# Antibody mutations at a loop-rich surface of P78833

The surface this antibody Fv covers on its target, UniProt protein P78833, consists mostly of loops, with a few strand and helix residues alongside. It offers prolines to pack against, exposed backbone for hydrogen bonds and scattered charges. All structures and outcomes here are computed rather than measured, so real binding may differ.

Target sequence: MSFPASTHVYIAKIIGKKGEGDKILDLLSKVNEHVLKSEPFTKTYYFARDAKNPDYIFGLELYDSKEVLENSHKTSNPFLAFANYLTSTHAPLAEPLQLLNFKVVDGHLDKDNLGPDAKDYVLYTEYTGDSATLKQQLTVNPKADTSLIIHSLDDPSLYAVVTRYSKSGIEPGPAEISGATSVSQQVIYSGVGFLNRP

Starting design: VH: QVQLQQWGAGLLKPSETLSLTCAVYGGSFSGYYWSWIRQPPGKGLEWIGYIYHSGSTNYNPSLKSRVTISVETSKNQFSLKLSSVTAADTAVYYCARGSPAWGDYFDYWGRGTLVTVSS VL: DIEMTQSPDSLAVSLGERATINCRSSQSVLYSSQNKNYLAWYQQNPGQPPKLLIYWASTRESGVPDRFSGSGSGTDFTLTISSLQAEDVAVYYCQQHYKMPLTFGQGTKVEIK

Computed backbone of the complex, before any changes:
């Protein structure tokens, strides 16, 4: 399955104050219910906890186009409720919300939805380095249930890889990659939403 | 240059447990996949399984019920245990480093250890 | 499992002549979006471990002589030794690295005629 050239990818890094992770995920589960019912052009909508910090919420979102994101998703009532909570006087975030824009380079998503009780780990890896070299050396892992390569729209030197194995424990990361000057990895689990639309 | 040295008992009786160890020198242990591969005398190669330094494993389904691969990261070592051996398990056993990225082809190999299971 | 079948089982070639070894997989090992074939070739000299020659069907490993080349796509692959040397007498194995479990061909023995 190929991705439309217009596919827009969001990586959300939502760093909540101590104890906020549960509320943030609860609001996002309600957004997910609306996305499943009413937003058919949203292909991925997945939010989960960092393995080391339960109040750090990682989000992966794939839209068929930026227009789907801007005109459909961002105007929905459940999303507005979530967004209003994040910007409320309660001030639930420990750090400013990070929303990173990417395009798909290549890869695949699994055909099965991640259920809320799934114990799978998702590994998110950022690579910084020479753009042409990274593009040439980053490869899809056909053996993984999820193997996605994305390239930042904001920073040409930044690539990221998302991997998951549905029937294993802690997912193995990609081994050493030539061309990277900086590598950062995050283990993510226990999420809400879906990686591939059921 | 990366070098893999392997050792373990070379002669076993049926029903015993095969136990081999591989030590890695001249390169990084962390961030790589480490595999065991065997070759019966005069025959082809069979992949047994791998381990990542985190302890994550994948085993050939044909051997999965009898195989344990483990890692001792502080010593840059990984090991193979194969339980309930029979004459069919007689082979040269190799340890190998998995390739960059996904560890799915093998750029460095140990010398091999012949393990003979008596009949 | 993806079965790997090599042909011929053995091959006798005069020094300096071309040797051609074929490998067929029971399923495609092509990831079409990247146009990459997950197929490797190894050389095994007598009494030695295998040595990696080729990966991704046609990429030569560092230090491997230019006379070795790989080609093919999908299910059909070829290893070519353009001018056979005495040190090339060995058994050659293909290996798919597309799907678990990883699997090897049965081997092709290359001899000097």
């Amino acid at each position: 399955m190929s991705f439309p050239a217009s596919t827009h990818v969001y990586i959300a890094k939502i760093i909540g104050k101590k104890g906020e992770g549960d509320k943030i995920l609860d609001l996002l589960s309600k957004v997910n219910e609306h996305v499943l019912k009413s937003e058919p052009f949203t292909k991925t909508y997945y939010f989960a906890r960092d393995a080391k910090n339960p109040d750090y919420i990682f989000g992966l979102e794939l839209y068929d186009s930026k227009e789907v994101l801007e005109n459909s998703h961002k105007t929905s009532n459940p999303f507005l409720a979530f967004a209003n909570y994040l910007t409320s006087t309660h001030a639930p975030l420990a750090e400013p919300l990070q929303l990173l824009n990417f395009k798909v380079v290549d890869g695949h998503l699994d055909k099965d939805n991640l259920g809320p009780d799934a114990k799978d780990y998702v590994l998110y890896t950022e690579y910084t380095g020479d753009s042409a070299t990274l593009k040439q050396q980053l490869t899809v892992n056909p053996k993984a249930d999820t193997s996605l390569i994305i390239h930042s729209l904001d920073d040409p030197s930044l690539y990221a890889v998302v991997t998951r194995y549905s029937k294993s424990g802690i997912e193995p990361g990609p081994a050493e990659i030539s061309g990277a000057t900086s590598v950062s990895q995050q283990v993510i689990y226990s999420g809400v939403g879906f990686l591939n639309r059921p | 240059q990366v070098q893999l040295q392997q050792w373990g008992a070379g002669l076993l009786k049926p029903s015993e447990t095969l136990s081999l160890t591989c030590a890695v020198y001249g390169g990084s242990f962390s961030g790589y996949y480490w595999s065991w591969i065997r070759q019966p005398p005069g025959k082809g190669l069979e992949w047994i399984g791998y381990i990542y330094h985190s302890g994550s494993t994948n085993y050939n389904p044909s051997l999965k019920s009898r195989v344990t691969i483990s890692v001792e990261t502080s010593k840059n070592q990984f090991s193979l245990k194969l339980s309930s051996v029979t004459a069919a398990d007689t082979a040269v056993y190799y340890c190998a480093r998995g390739s960059p990225a996904w560890g799915d082809y093998f750029d460095y190999w140990g010398r091999g250890t012949l393990v003979t299971v008596s009949s | 499992d993806i079965e790997m079948t090599q042909s011929p089982d053995s091959l006798a070639v005069s020094l300096g002549e071309r040797a051609t070894i074929n490998c067929r997989s029971s399923q495609s090992v092509l990831y079409s979006s990247q146009n990459k074939n997950y197929l490797a070739w190894y050389q095994q000299n007598p009494g030695q471990p295998p040595k990696l020659l080729i990966y991704w069907a046609s990429t030569r490993e560092s230090g491997v002589p230019d006379r070795f080349s790989g080609s093919g796509s999908g299910t059909d692959f070829t290893l070519t030794i353009s001018s056979l040397q005495a040190e090339d007498v060995a058994v050659y194995y293909c290996q798919q690295h597309y799907k678990m479990p990883l699997t090897f061909g049965q081997g092709t023995k290359v001899e000097i005629k």

Binder residues carry H: for the heavy chain or L: for the light chain, and target residues have no prefix. Numbering is sequential along each chain. Each step mutates the baseline, the best design so far, and is compared with it.

## Step 1: H:Y33→N/L:H97→F

What happens with asparagine in CDR-H1 and phenylalanine in CDR-L3?

Result: The variant is predicted to bind far more weakly, and the baseline stays. H:Y33 originally rests against P172 and hydrogen-bonds to the G173 backbone, while the L:H97 backbone bonds to K143. The mutant cannot be placed reliably. Losing the tyrosine ring may matter, but the two effects cannot be separated.

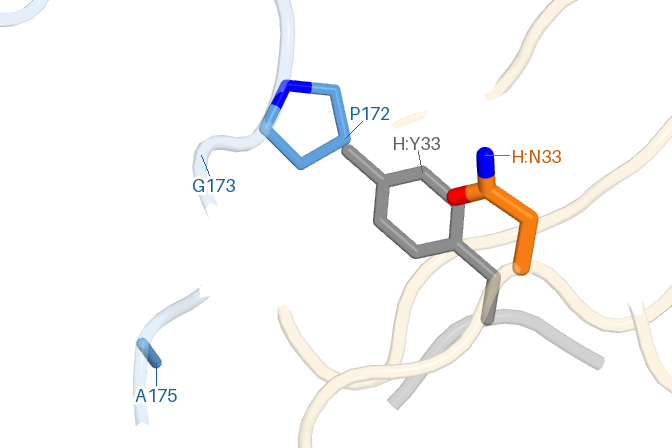
H:Y33→N is shown near P172, G173 and A175, with the old side chain gray, the new one orange and target residues blue. Dashes in these pictures mark polar contacts in a single prediction; the description keeps to bonds found in a majority of the models.

## Step 2: H:S56→F/L:M100→Y

How do aromatic rings fare at these CDR-H2 and CDR-L3 positions?

Result: Much weaker binding is predicted, so neither is kept. In the baseline, H:S56 grazes I170 and P172, and L:M100 lies against K143. A phenylalanine might crowd the space around the small serine, but the new pose is too uncertain to assign blame.

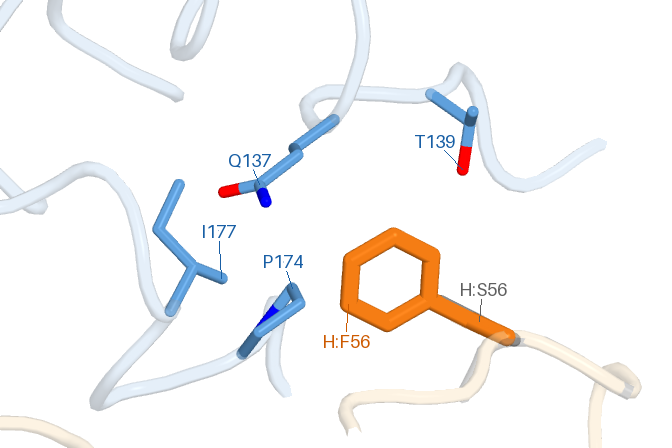
H:S56→F appears with Q137, T139, P174 and I177, the old binder overlaid on the new pose.

## Step 3: L:H97→Y/L:M100→W

What do tyrosine and tryptophan do together in CDR-L3?

Result: This pair is predicted to bind more tightly and becomes the baseline. L:Y97 keeps the backbone hydrogen bond to K143, and L:W100 packs against that lysine as methionine does. A broad indole ring may suit the long, positively charged side chain, though neither mutation is tested alone.

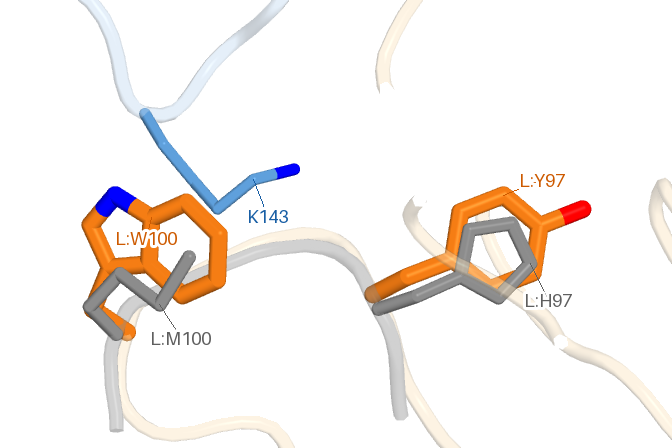
L:H97→Y/L:M100→W is shown beside K143.

## Step 4: H:Y52→M/L:W100→M

What if methionine replaces a ring in both CDR-H2 and CDR-L3?

Result: The design is predicted to bind far more weakly and is set aside. Beforehand, H:Y52 only brushes G173 and P174, while L:W100 leans on K143. Afterward, no dependable pose emerges. Flexible methionines may supply less shape than flat rings, at either position or both.

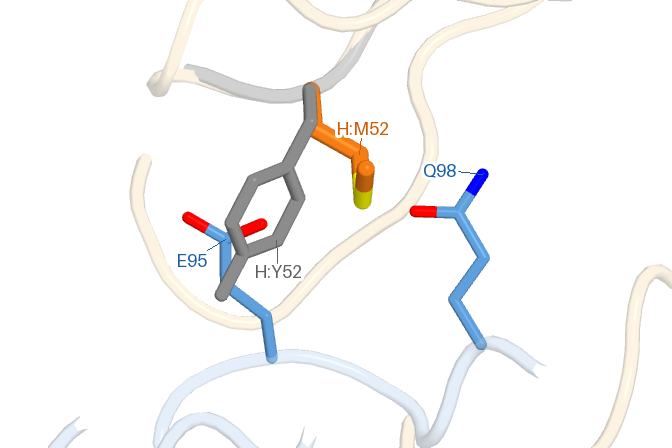
H:Y52→M is drawn with E95 and Q98, the old binder superimposed on the new pose.

## Step 5: L:Q34→W/L:W100→I

How does the design respond to tryptophan in CDR-L1 and isoleucine in CDR-L3?

Result: Predicted binding weakens sharply, leaving the baseline in place. L:Q34 hydrogen-bonds to D106 and packs against D106 and V140, and L:W100 contacts K143. The mutant's placement is doubtful. Replacing a polar amide with a bulky ring could be costly, as could removing the ring beside the lysine.

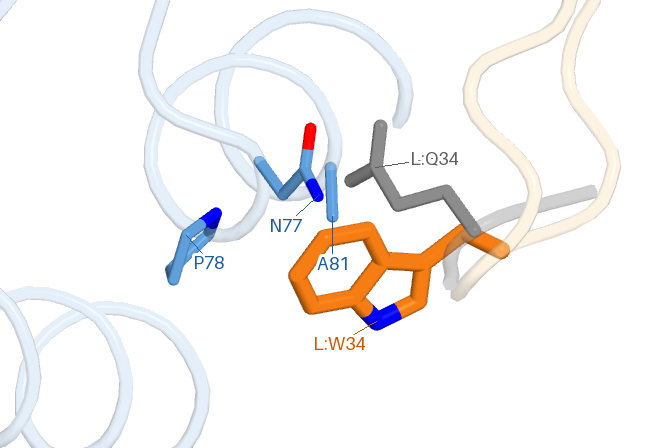
L:Q34→W appears with N77, P78 and A81, the old binder laid over the new pose.

## Step 6: L:Y98→W

What follows from exchanging one aromatic residue for another in CDR-L3?

Result: With tryptophan, the antibody is predicted to bind much more weakly, so tyrosine stays. L:Y98 sits against P142, a common pairing of aromatic ring and proline. The variant has no trustworthy pose, which suggests that the larger ring fits poorly here.

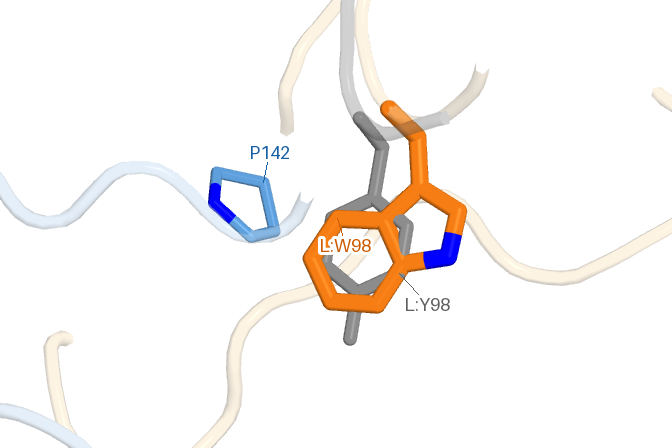
L:Y98→W is shown next to P142.

## Step 7: L:Q34→N/L:K99→D

What comes of a shorter amide in CDR-L1 and a charge reversal in CDR-L3?

Result: Tighter binding is predicted, and both mutations join the baseline. L:N34 retains the hydrogen bond and packing with D106 but no longer packs against V140. L:D99, like the lysine it replaces, makes only glancing contact with K143. A negative charge near that target lysine may help, although its share of the gain is unknown.

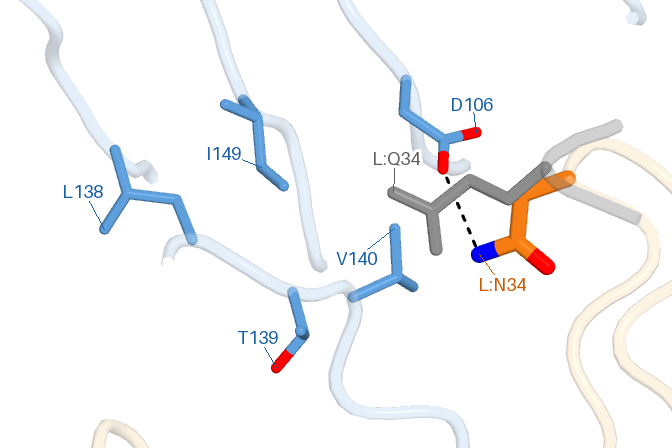
L:Q34→N is drawn among D106, L138, T139, V140 and I149.

## Step 8: L:Y98→N

How does a small polar amide compare with this CDR-L3 tyrosine?

Result: The asparagine variant is predicted to bind far more weakly and is dropped. Its position on the target is unresolved. Asparagine probably cannot replace the broad face that L:Y98 presents to P142.

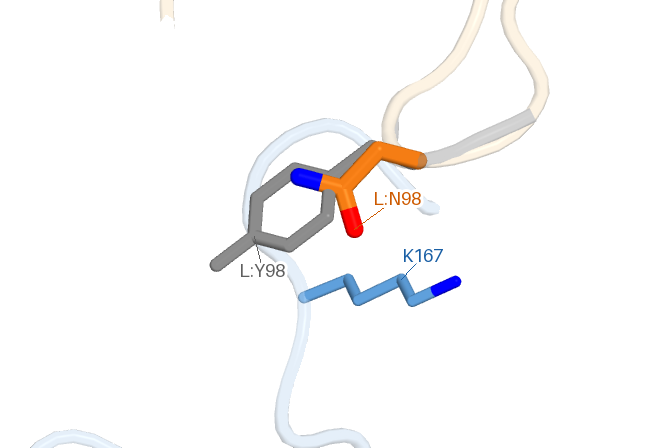
L:Y98→N appears with K167, the old binder overlaid on the new pose.

## Step 9: L:Y98→D

What about an acidic residue at the same position?

Result: Binding is predicted to be much weaker, and the baseline holds. No reliable arrangement replaces the packing of L:Y98 against P142. Aspartate lacks a ring, and a nonpolar proline would presumably do little to compensate for shielding its charge from water.

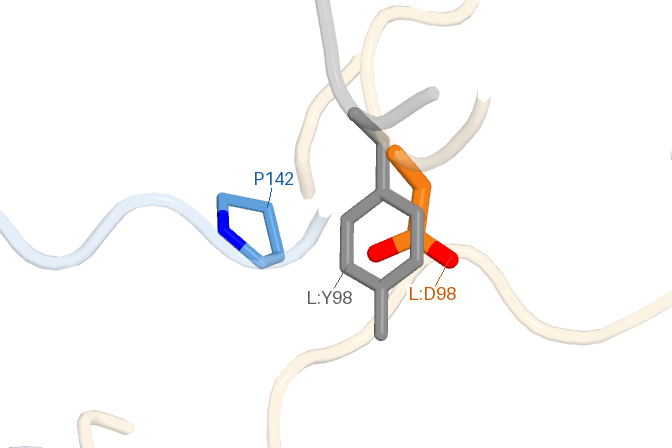
L:Y98→D is shown beside P142.

## Step 10: L:Y98→I

How does a branched hydrophobic side chain behave there?

Result: This variant is predicted to bind more weakly and is not kept. L:I98 still packs against P142, suggesting that nonpolar bulk partly substitutes for the ring. Heavy-chain contacts also shift: H:Y33 moves its hydrogen bond from the G173 backbone to that of E171, and E176 bonds to H:Y32 instead of H:G31.

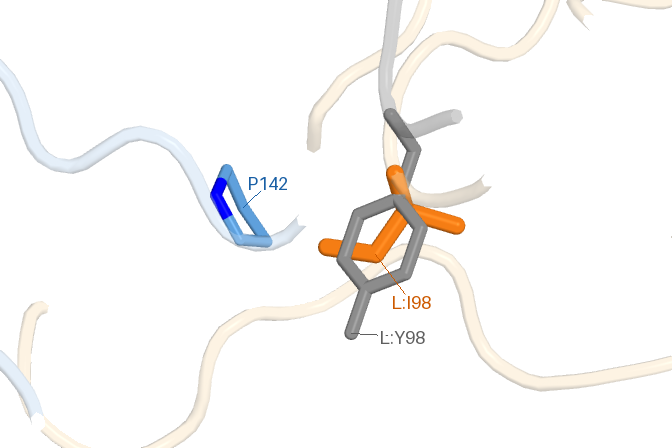
L:Y98→I is drawn with P142.

## Step 11: H:A101→L

What does a longer nonpolar side chain do in CDR-H3?

Result: The design is predicted to bind slightly more tightly, and leucine is carried forward. H:A101 only skims Q137, T139, A175, E176 and I177, whereas H:L101 packs against L138, T139 and I177. Its extra reach toward hydrophobic side chains plausibly explains the small gain.

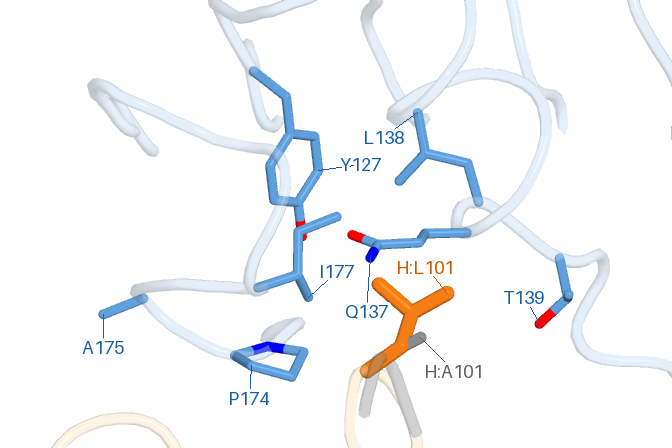
H:A101→L is shown among Y127, Q137, L138, T139, P174, A175 and I177.

## Step 12: L:D99→E

What happens when this CDR-L3 acid grows by one carbon?

Result: Predicted binding is about the same, so aspartate remains. Either acid makes only marginal contact with K143, consistent with length mattering little. Elsewhere, L:N34 loses its hydrogen bond to D106, while H:Y50 gains packing with P172, H:Y52 with A175 and L:K36 with T139.

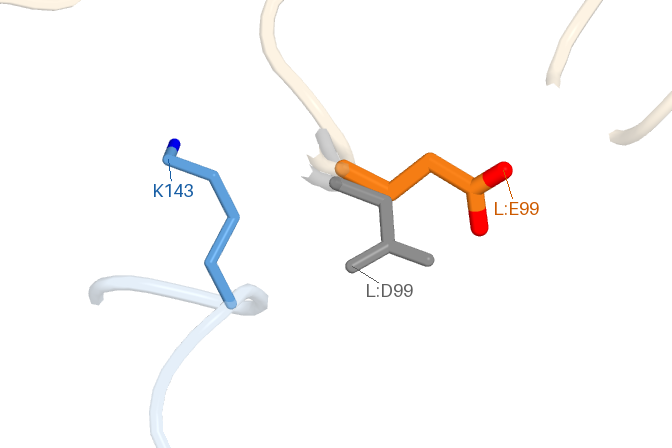
L:D99→E appears near K143.

## Step 13: H:Y50→N

What is the effect of trading this CDR-H2 tyrosine for asparagine?

Result: The variant is predicted to bind about as tightly as the baseline, which is retained. Neither residue contacts the target consistently, which probably explains the tolerance. The bond from L:N34 to D106 disappears, while H:Y52 settles against A175 and L:K36 against T139.

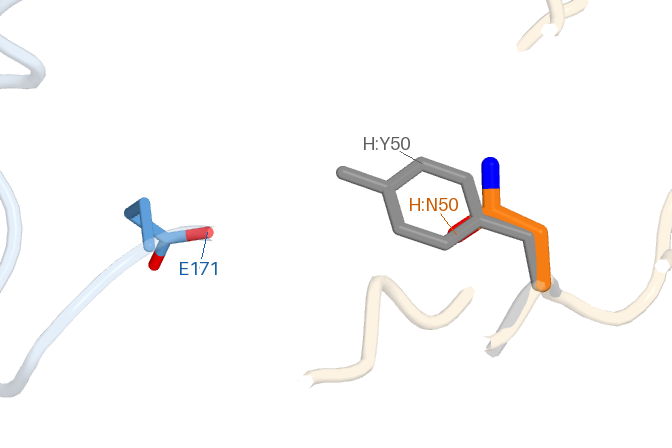
H:Y50→N is drawn with E171.

## Step 14: H:W102→T

How does threonine fare in place of the CDR-H3 tryptophan?

Result: The mutant is predicted to bind far more weakly, so tryptophan stays. H:W102 hydrogen-bonds to the T139 backbone and packs against N141 and V161, while H:T102 keeps only the N141 contact. Threonine seems too short to span this site. New hydrogen bonds from H:Y33 and H:S56 to E171, and from H:T57 to G169, apparently do not compensate.

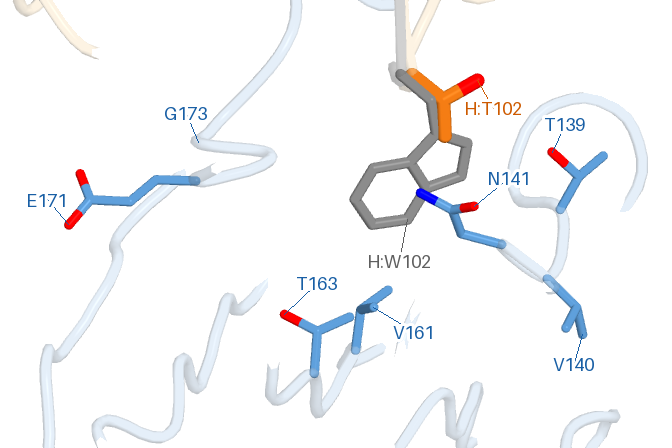
H:W102→T is shown with T139, V140, N141, V161, T163, E171 and G173.

## The final design

The best design of the series comes from step 11 and carries H:A101→L/L:Q34→N/L:H97→Y/L:K99→D/L:M100→W. It is predicted to bind far more tightly than the start, and its interface is modelled with confidence.

Final design: VH: QVQLQQWGAGLLKPSETLSLTCAVYGGSFSGYYWSWIRQPPGKGLEWIGYIYHSGSTNYNPSLKSRVTISVETSKNQFSLKLSSVTAADTAVYYCARGSPLWGDYFDYWGRGTLVTVSS VL: DIEMTQSPDSLAVSLGERATINCRSSQSVLYSSNNKNYLAWYQQNPGQPPKLLIYWASTRESGVPDRFSGSGSGTDFTLTISSLQAEDVAVYYCQQYYDWPLTFGQGTKVEIK

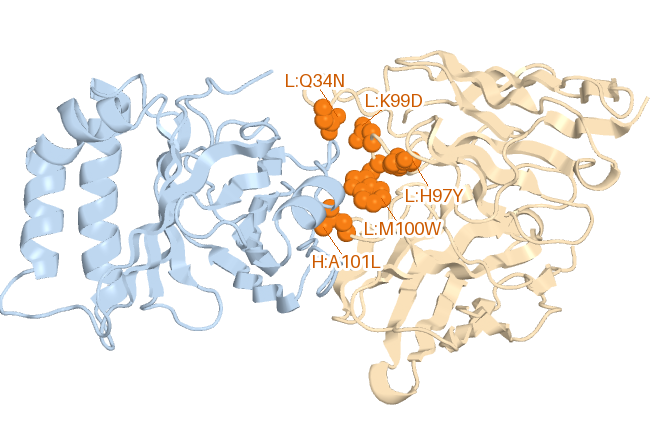
The final complex shows the target in pale blue and the binder in pale orange, with side chains that differ from the start as orange spheres.

## What does this target want from a binder?

The predictions favor aromatic and hydrophobic side chains around the target loop from L138 to K143. Single mutations give the clearest evidence: tryptophan at H:102 reaches both the T139 backbone and V161, tyrosine at L:98 suits P142 better than any replacement tried, and leucine at H:101 adds a little beside L138 and I177.

Paired mutations support, less directly, L:Y97 with L:W100 at K143, and a small amide at L:34 facing D106 together with an acid at L:99. In the final model, H:D104 also forms a salt bridge with K143, L:Y31 and L:Y38 combine backbone hydrogen bonds with packing against P142, and L:W56 covers T139, though no step tests these positions. H:Y52 and H:S56 bond to the backbone of the loop from I170 to G173.

The predictions argue against shrinking H:W102 to threonine or making L:98 larger, small and polar, or acidic. They also disfavor the tested pairs that remove a ring from H:Y33, H:Y52 or L:W100. There appears to be more freedom at H:50 and in the length of the acid at L:99.